The starting design was a nanobody directed at sperm-associated antigen 1-like, a protein from Euteleostomi, of which the sequence used here may be a single domain.

Target sequence: MDATALTEREKVLVASREKDKGNEAFKANDYEEAVLYYTRSLSVLPTVAGYNNRAQSEIKLQHWHNALNDCQKVLEMEPDNMKALLRRATVLEQQGNYQNAAEDLRNVLQTEPQNITATV

Starting nanobody: QVQLQESGGGLEQPGGSLRLSCATSGVSSNLFFTGWYRQAPGKQRELVATFSRFREAVYADFVEGRFTISRDNAKNTVYLQMNGLRPEDTAVYYCHALDLSENDLDFDEYWGQGTQVTVSS

In silico complex, binder last:
């Protein structure tokens, strides 16, 4: 699909549909198919949710390098994104990089009032 | 479904001690954090102490070594030992858990009902 031929509304709708298909595949434990749909979604519209969900799918596939790249994409867009920090910590732990994994978890705690605890 | 139930709050004098307990149910070993937050009237809820799945305990600066978080995995219970209590510690204390489960594309955040800690002035 040629994303440059779509209006902004059409891009949002198509990317959302492809992400929903990825979510269905993920819930069915079909992680390779999930990655395919999230990749299609991201080719139409790069989103934090698309990268985060593809990262989790890649973690399930034990594709640590791909998961790390997707986490880094999220953190470039939202440096305090909790899901990406938690997922990057998981990947870094699997790679034996325990100090950087712990740093990512500490960063989650520093941003927690904004994302987890500030709104009760 | 994860459920958290706090106990152990109450009224204490300055310098006194309390031990808070948080029983967790419906949870496996996948929790990223299990810990304690507090909220005084008119204030935002703030981290007190948390225990990561990497077995690292993290404390807020205001704790100043007075509180200790610990975990009994056999009982699925997290404790906060609070010593050297001050009037400023007066707040509702909430057990908190964060789970990024294997089948969850989002994270799940769980809160207990809260237990009141009051330290007289």
């Amino acid at each position: 699909m040629d994303a440059t031929a779509l209006t902004e509304r059409e891009k949002v709708l198509v990317a959302s549909r492809e992400k929903d298909k990825g979510n269905e595949a993920f819930k069915a434990n079909d992680y390779e198919e999930a990655v395919l749909y999230y990749t299609r979604s991201l080719s139409v519209l790069p989103t934090v949710a698309g990268y985060n969900n593809r990262a989790q799918s890649e973690i399930k596939l034990q594709h640590w390098h791909n998961a790390l790249n997707d986490c880094q994409k999220v953190l470039e867009m939202e440096p305090d994104n909790m899901k990406a920090l938690l997922r990057r910590a998981t990947v870094l732990e699997q790679q034996g990089n325990y100090q950087n994994a712990a740093e990512d978890l500490r960063n989650v705690l520093q941003t927690e009032p904004q994302n987890i605890t500030a709104t009760v | 479904q994860v459920q958290l139930q706090e106990s152990g709050g109450g009224l204490e004098q300055p310098g006194g001690s309390l031990r808070l307990s948080c029983a967790t149910s419906g949870v496996s070993s996948n929790l990223f954090f299990t810990g304690w937050y507090r909220q005084a009237p008119g204030k935002q809820r703030e981290l007190v102490a948390t225990f990561s799945r990497f077995r690292e305990a993290v404390y807020a600066d205001f704790v100043e070594g007075r509180f200790t978080i610990s975990r009994d995995n056999a009982k699925n219970t997290v404790y906060l030992q609070m010593n050297g209590l001050r009037p400023e510690d007066t707040a509702v204390y909430y057990c908190h858990a964060l789970d990024l489960s294997e089948n969850d594309l989002d994270f799940d955040e769980y809160w207990g009902q809260g237990t009141q800690v009051t330290v007289s002035s």

Every structure and every effect on binding described here was computed, and none was measured in a laboratory. Numbering runs sequentially along each chain and follows no antibody scheme. Target residues are marked as such; all others belong to the nanobody.

The nanobody lay across a largely helical surface. From CDR1, Phe32 touched target Leu86, and Phe33 covered target Leu105, Val108 and Leu109. Leu47, Thr50 and Val58 also gathered around target Leu109. In CDR2, Phe54 rested on target Ala89, Glu93 and Leu105, while Glu56 formed a salt bridge with target Arg106. CDR3 placed its Leu105 against target Phe26, Asn53 and Gln56, and paired Asp106 with target Lys83.

Each mutant was made from, and compared with, the best design so far, called the current lead.

## Mutant 1: Phe33 to Tyr

Changing Phe33 to Tyr produced a large predicted loss. The phenylalanine had packed on target Leu105, Val108 and Leu109, and the mutant could not be placed reliably. A hydroxyl probably suited this nonpolar patch poorly, since burying one without a hydrogen-bond partner is costly.

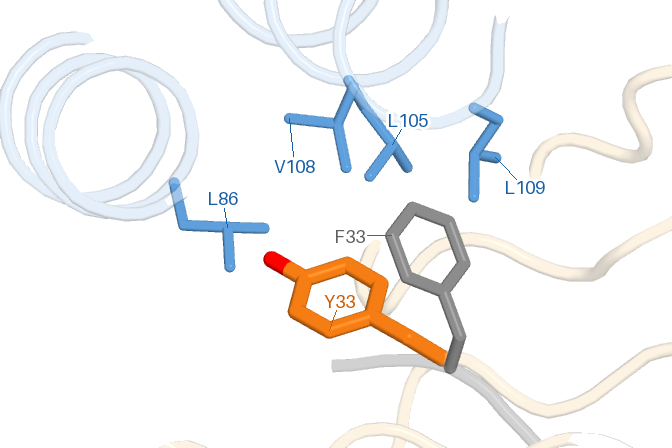
Phe33 to Tyr beside target Leu86, Leu105, Val108 and Leu109, with the old side chain gray, the new one orange and target residues blue. In every panel, a dashed line is a polar contact in that particular model; the description keeps to bonds found in a majority of the models.

## Mutant 2: Leu105 to Ile

Predicted affinity decreased when Leu105 of CDR3 was changed to Ile. Isoleucine kept the packing on target Phe26 and Asn53 and the backbone hydrogen bond to target Arg87, but lost target Gln56. Branching nearer the backbone may have fitted less well, and new contacts from Phe32 and Ala57 did not compensate.

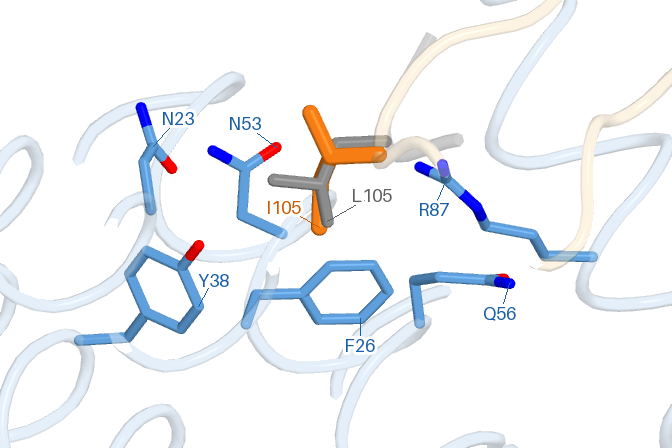
Leu105 to Ile, with target Phe26, Asn53, Gln56 and Arg87.

## Mutant 3: Leu100 to Pro, Asp104 to Asn

In the mutant combining Leu100 to Pro and Asp104 to Asn, the modelled hold on the target was far weaker. Leu100 had made no lasting contact, and Asp104 had only grazed target Phe26, Gln56 and Arg87. No dependable pose emerged. Proline may have distorted CDR3, or the lost charge may have mattered; the two effects could not be separated.

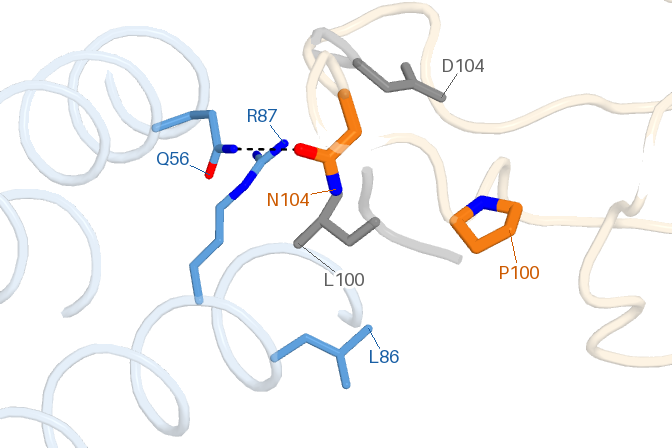
Leu100 to Pro and Asp104 to Asn, with target Gln56, Leu86 and Arg87.

## Mutant 4: Thr50 to Gln

With Thr50 changed to Gln, predicted binding came out much weaker than for the current lead. This small CDR2 residue had sat against target Leu109, and the mutant's placement was uncertain. A longer, more polar side chain plausibly crowded that hydrophobic contact.

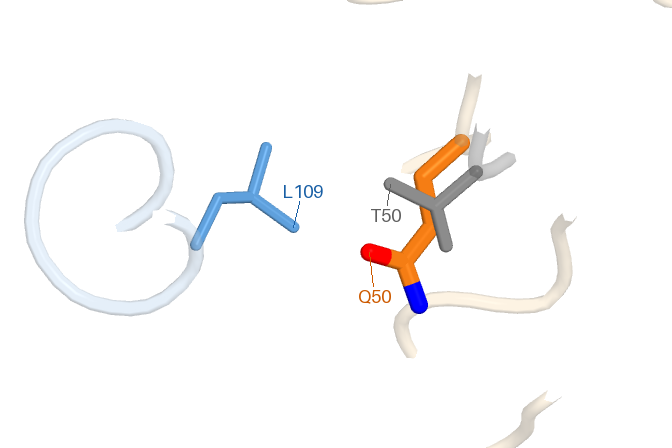
Thr50 to Gln beside target Leu109.

## Mutant 5: Phe54 to Trp, Glu102 to Asn

Phe54 to Trp together with Glu102 to Asn was a predicted loss. Tryptophan left target Ala89, kept target Glu93 and Leu105, reached target Ala101 and Ala102, and hydrogen-bonded to that glutamate. Position 102, previously free, gained a backbone hydrogen bond to target Lys60. However, Arg53 lost its hydrogen bond to target Thr90. Added contacts did not make a better design, and neither change could be blamed alone.

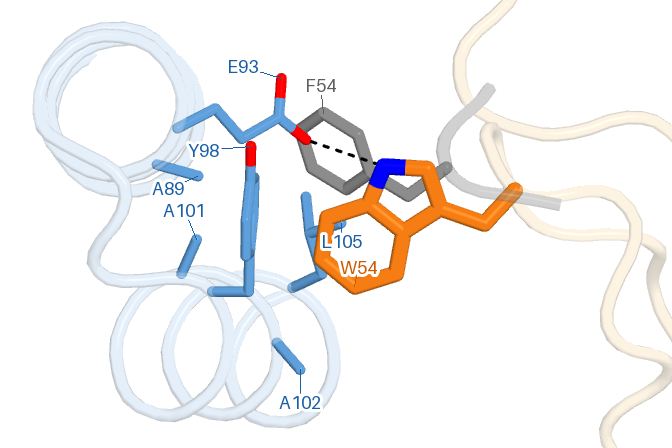
Phe54 to Trp, with target Ala89, Glu93, Ala101, Ala102 and Leu105.

## Mutant 6: Phe32 to Leu

Computed affinity fell after Phe32 was changed to Leu. The ring had rested on target Leu86, and the mutant had no trustworthy pose. Leucine is also hydrophobic, so the ring's size or flatness may have been what counted.

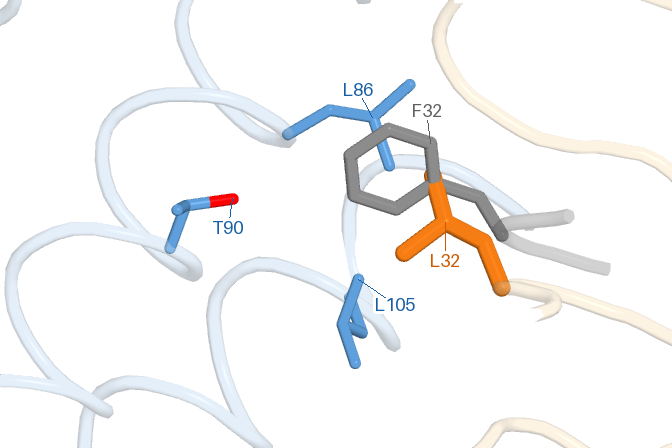
Phe32 to Leu, with target Leu86, Thr90 and Leu105.

## Mutant 7: Asn103 to Ile, Glu109 to Asp

The mutant carrying Asn103 to Ile and Glu109 to Asp had a far weaker predicted grip. Both CDR3 residues had been marginal, with Asn103 brushing target Phe26 and Glu109 brushing target Ile116. The mutant could not be positioned with confidence, and such faint contacts did not explain the loss.

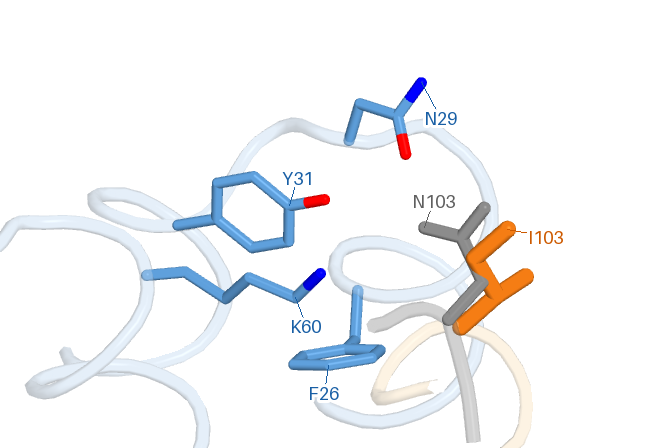
Asn103 to Ile, laid onto the earlier design's pose, with target Phe26, Asn29, Tyr31 and Lys60.

## Mutant 8: Ser101 to Gly

With Ser101 changed to Gly, modelled binding was much weaker than for the current lead. Ser101 had no persistent target contact, yet the mutant lacked a reliable pose. Contacts offered no explanation, though glycine may have made CDR3 too flexible.

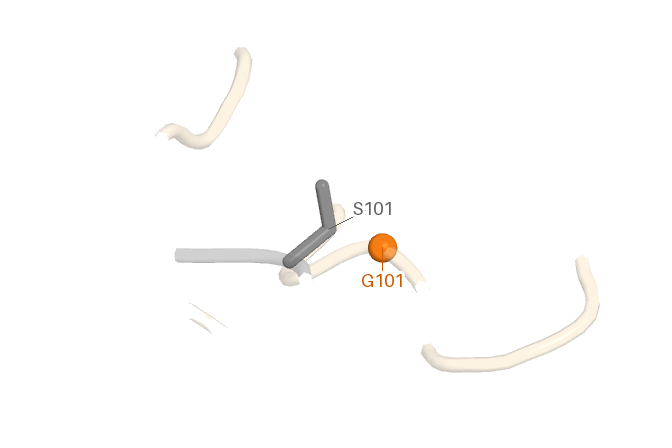
Ser101 to Gly, laid onto the earlier design's pose, with no target residue near enough to draw.

## Mutant 9: Glu109 to Asp

Glu109 to Asp, on its own, gave a predicted gain. Where glutamate had skimmed target Ile116, aspartate packed on target Ile116 and Thr117 and hydrogen-bonded to the threonine's backbone and side chain. The shorter side chain apparently set its carboxylate better against this strand, although Leu47 left target Leu109 and Arg53 lost its bond to target Thr90. The result pointed to Ile103 as the likely liability in mutant 7. This mutant became the current lead.

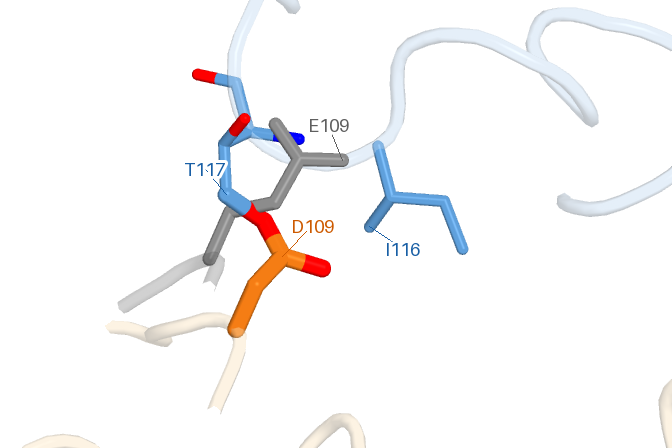
Glu109 to Asp, with target Ile116 and Thr117.

## Mutant 10: Val58 to Phe, Asn103 to Asp

Predicted affinity increased following Val58 to Phe and Asn103 to Asp. Valine had touched only target Leu109, whereas phenylalanine also covered target Leu105 and Arg106. Asp103 met target Lys27, a natural partner for an acid. The pose shifted, and among other adjustments Phe33 left target Val108 and Arg53 lost a salt bridge to target Glu93. Either change could have driven the gain, and both were carried into the new lead.

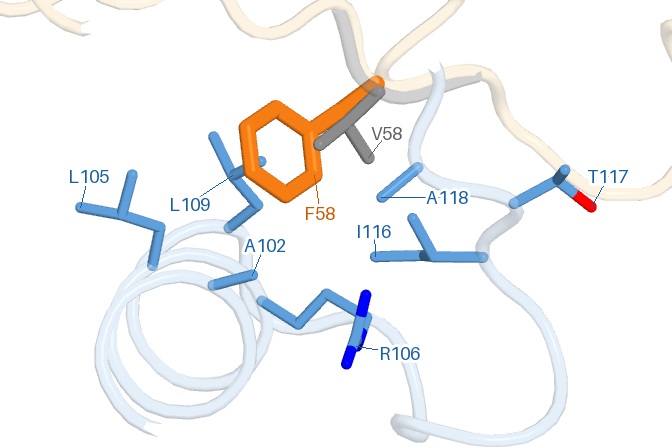
Val58 to Phe, with the old binder laid onto the new pose, beside target Leu105, Arg106, Leu109 and Ile116.

## Mutant 11: Leu105 to Ile

Leu105 to Ile, made this time in the newer lead, weakened the modelled hold. Isoleucine retained target Asn23 and Phe26 and the backbone bond to target Arg87, but lost target Asn53 and Gln56. Phe33 and Arg53 recovered their contacts to no net benefit. As in mutant 2, leucine's shape seemed the better fit.

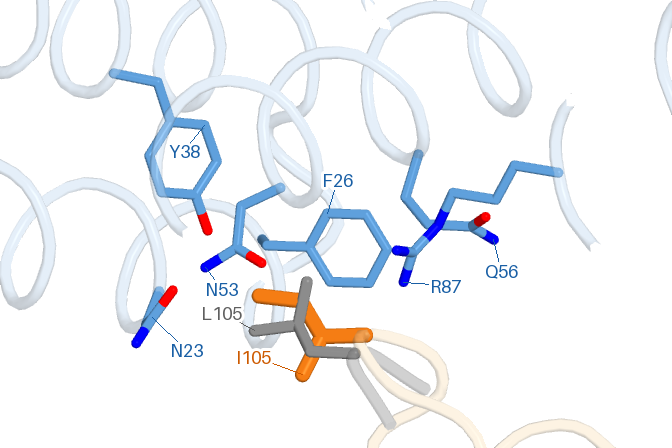
Leu105 to Ile, with target Asn23, Phe26, Asn53, Gln56 and Arg87.

## Mutant 12: Tyr59 to Asp, Leu98 to Phe

With Tyr59 changed to Asp and Leu98 to Phe, predicted binding came out far below that of the current lead. Position 59 in CDR2 had no stable target contact before or after. In CDR3, Phe98 packed on target Leu86, which leucine had only grazed, and the pose moved. The larger ring may have displaced the nanobody, or removing the tyrosine may have unsettled CDR2.

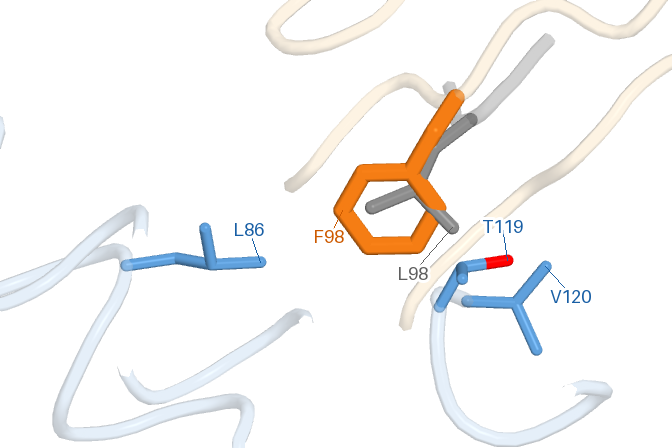
Leu98 to Phe, with target Leu86, Thr119 and Val120.

## Mutant 13: Asp106 to Gln

Asp106 to Gln was predicted to be about neutral. A hydrogen bond replaced the salt bridge and packing with target Lys83, while Arg53 regained its salt bridge to target Glu93. A neutral polar partner apparently sufficed for the lysine, perhaps helped by adjustments elsewhere. The current lead kept Asp106.

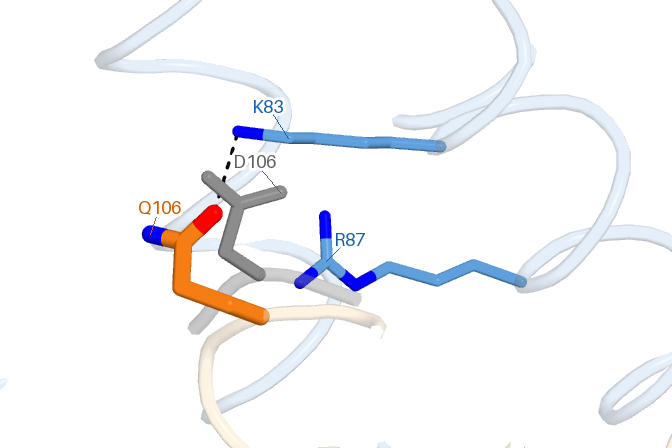
Asp106 to Gln, with target Lys83 and Arg87.

## Mutant 14: Phe54 to Leu

Computed affinity rose when Phe54 was changed to Leu. Leucine gave up target Ala89 and Thr90, kept target Glu93 and Leu105, and reached target Ala101 and Ala102. Phe33 returned to target Val108, Arg53 paired with target Glu93, and Leu47 met target Ile116. Tryptophan had reached the same alanines in mutant 5, so the advantage may have come from a smaller side chain letting its neighbours settle. Leu54 joined the current lead.

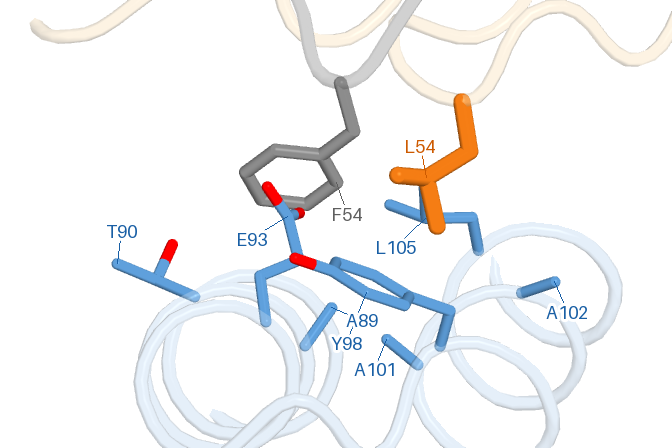
Phe54 to Leu, with target Ala89, Thr90, Glu93, Ala101, Ala102 and Leu105.

## Mutant 15: Leu105 to Gly

In the Leu105 to Gly mutant, the predicted hold was far weaker. Packing on target Asn23, Phe26 and Asn53 vanished, and the backbone bond to target Arg87 faded to a slight touch. Asp103 also lost target Lys27, and Asp104 lost target Phe26 and Gln56. The leucine seemed to anchor this whole stretch of CDR3.

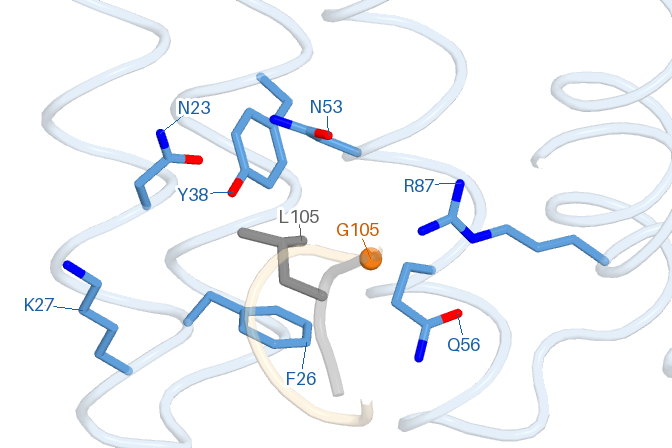
Leu105 to Gly, with target Asn23, Phe26, Lys27, Asn53, Gln56 and Arg87.

## Mutant 16: Ser52 to Ala

With Ser52 changed to Ala, modelled binding was weaker than for the current lead. Alanine packed on target Leu105, which serine had scarcely reached, but the pose shifted. Leu54 lost target Glu93 and Ala101, and Leu47 lost target Ile116, despite new packing by Phe33 and Arg53. The serine hydroxyl may have helped to shape CDR2.

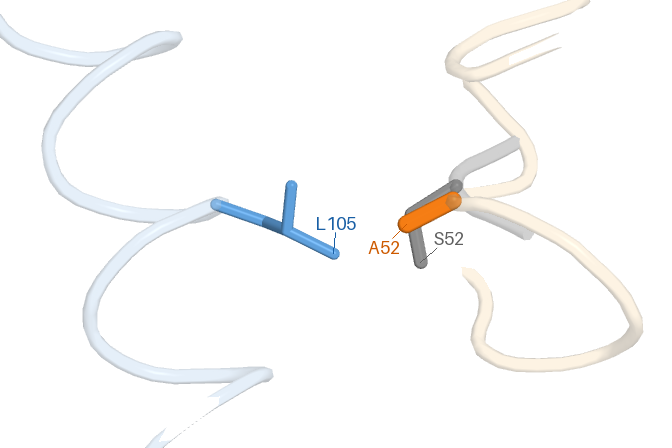
Ser52 to Ala beside target Leu105.

## The resulting design

The best design overall was mutant 14, which carried Phe54 to Leu, Val58 to Phe, Asn103 to Asp and Glu109 to Asp. It was predicted to bind far better than the start, with a confidently modelled interface.

Final nanobody: QVQLQESGGGLEQPGGSLRLSCATSGVSSNLFFTGWYRQAPGKQRELVATFSRLREAFYADFVEGRFTISRDNAKNTVYLQMNGLRPEDTAVYYCHALDLSEDDLDFDDYWGQGTQVTVSS

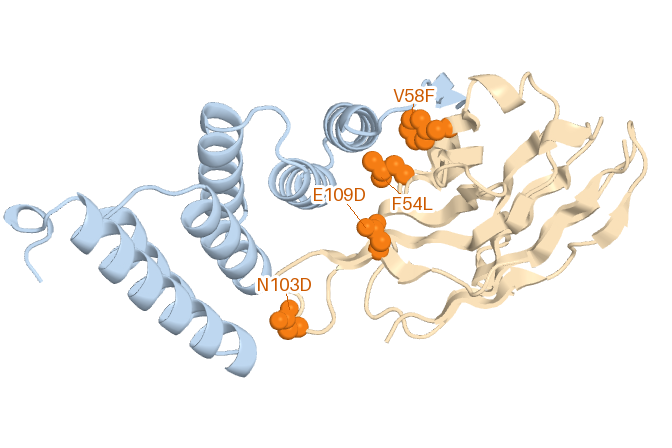
The final complex, with the target pale blue, the nanobody pale orange and side chains that differ from the start as orange spheres.

## What the predictions favored

The predictions favored close nonpolar packing on target Leu86, Leu105, Val108 and Leu109, supplied by phenylalanines at 32, 33 and 58, a compact threonine at 50 and leucine at 54. In CDR3, they preferred leucine at 105, seated against target Asn23, Phe26 and Asn53.

Complementary charges surrounded this packing. Glu56, Asp103, Asp104 and Asp106 paired with target Arg106, Lys27, Lys60 and Lys83 respectively, and Arg53 with target Glu93, though glutamine served about as well at 106. Ala57, Tyr59 and Asp61 made backbone hydrogen bonds with target Thr119, Thr117 and Asn115. Aspartate was favored at 109, although its own contacts were not evident in the final model.

The predictions argued against added polarity at 33, a long polar side chain at 50, leucine at 32, isoleucine or glycine at 105, and probably isoleucine at 103. They also discouraged replacing Ser52 with alanine or Ser101 with glycine: loop residues with little or no target contact could still matter.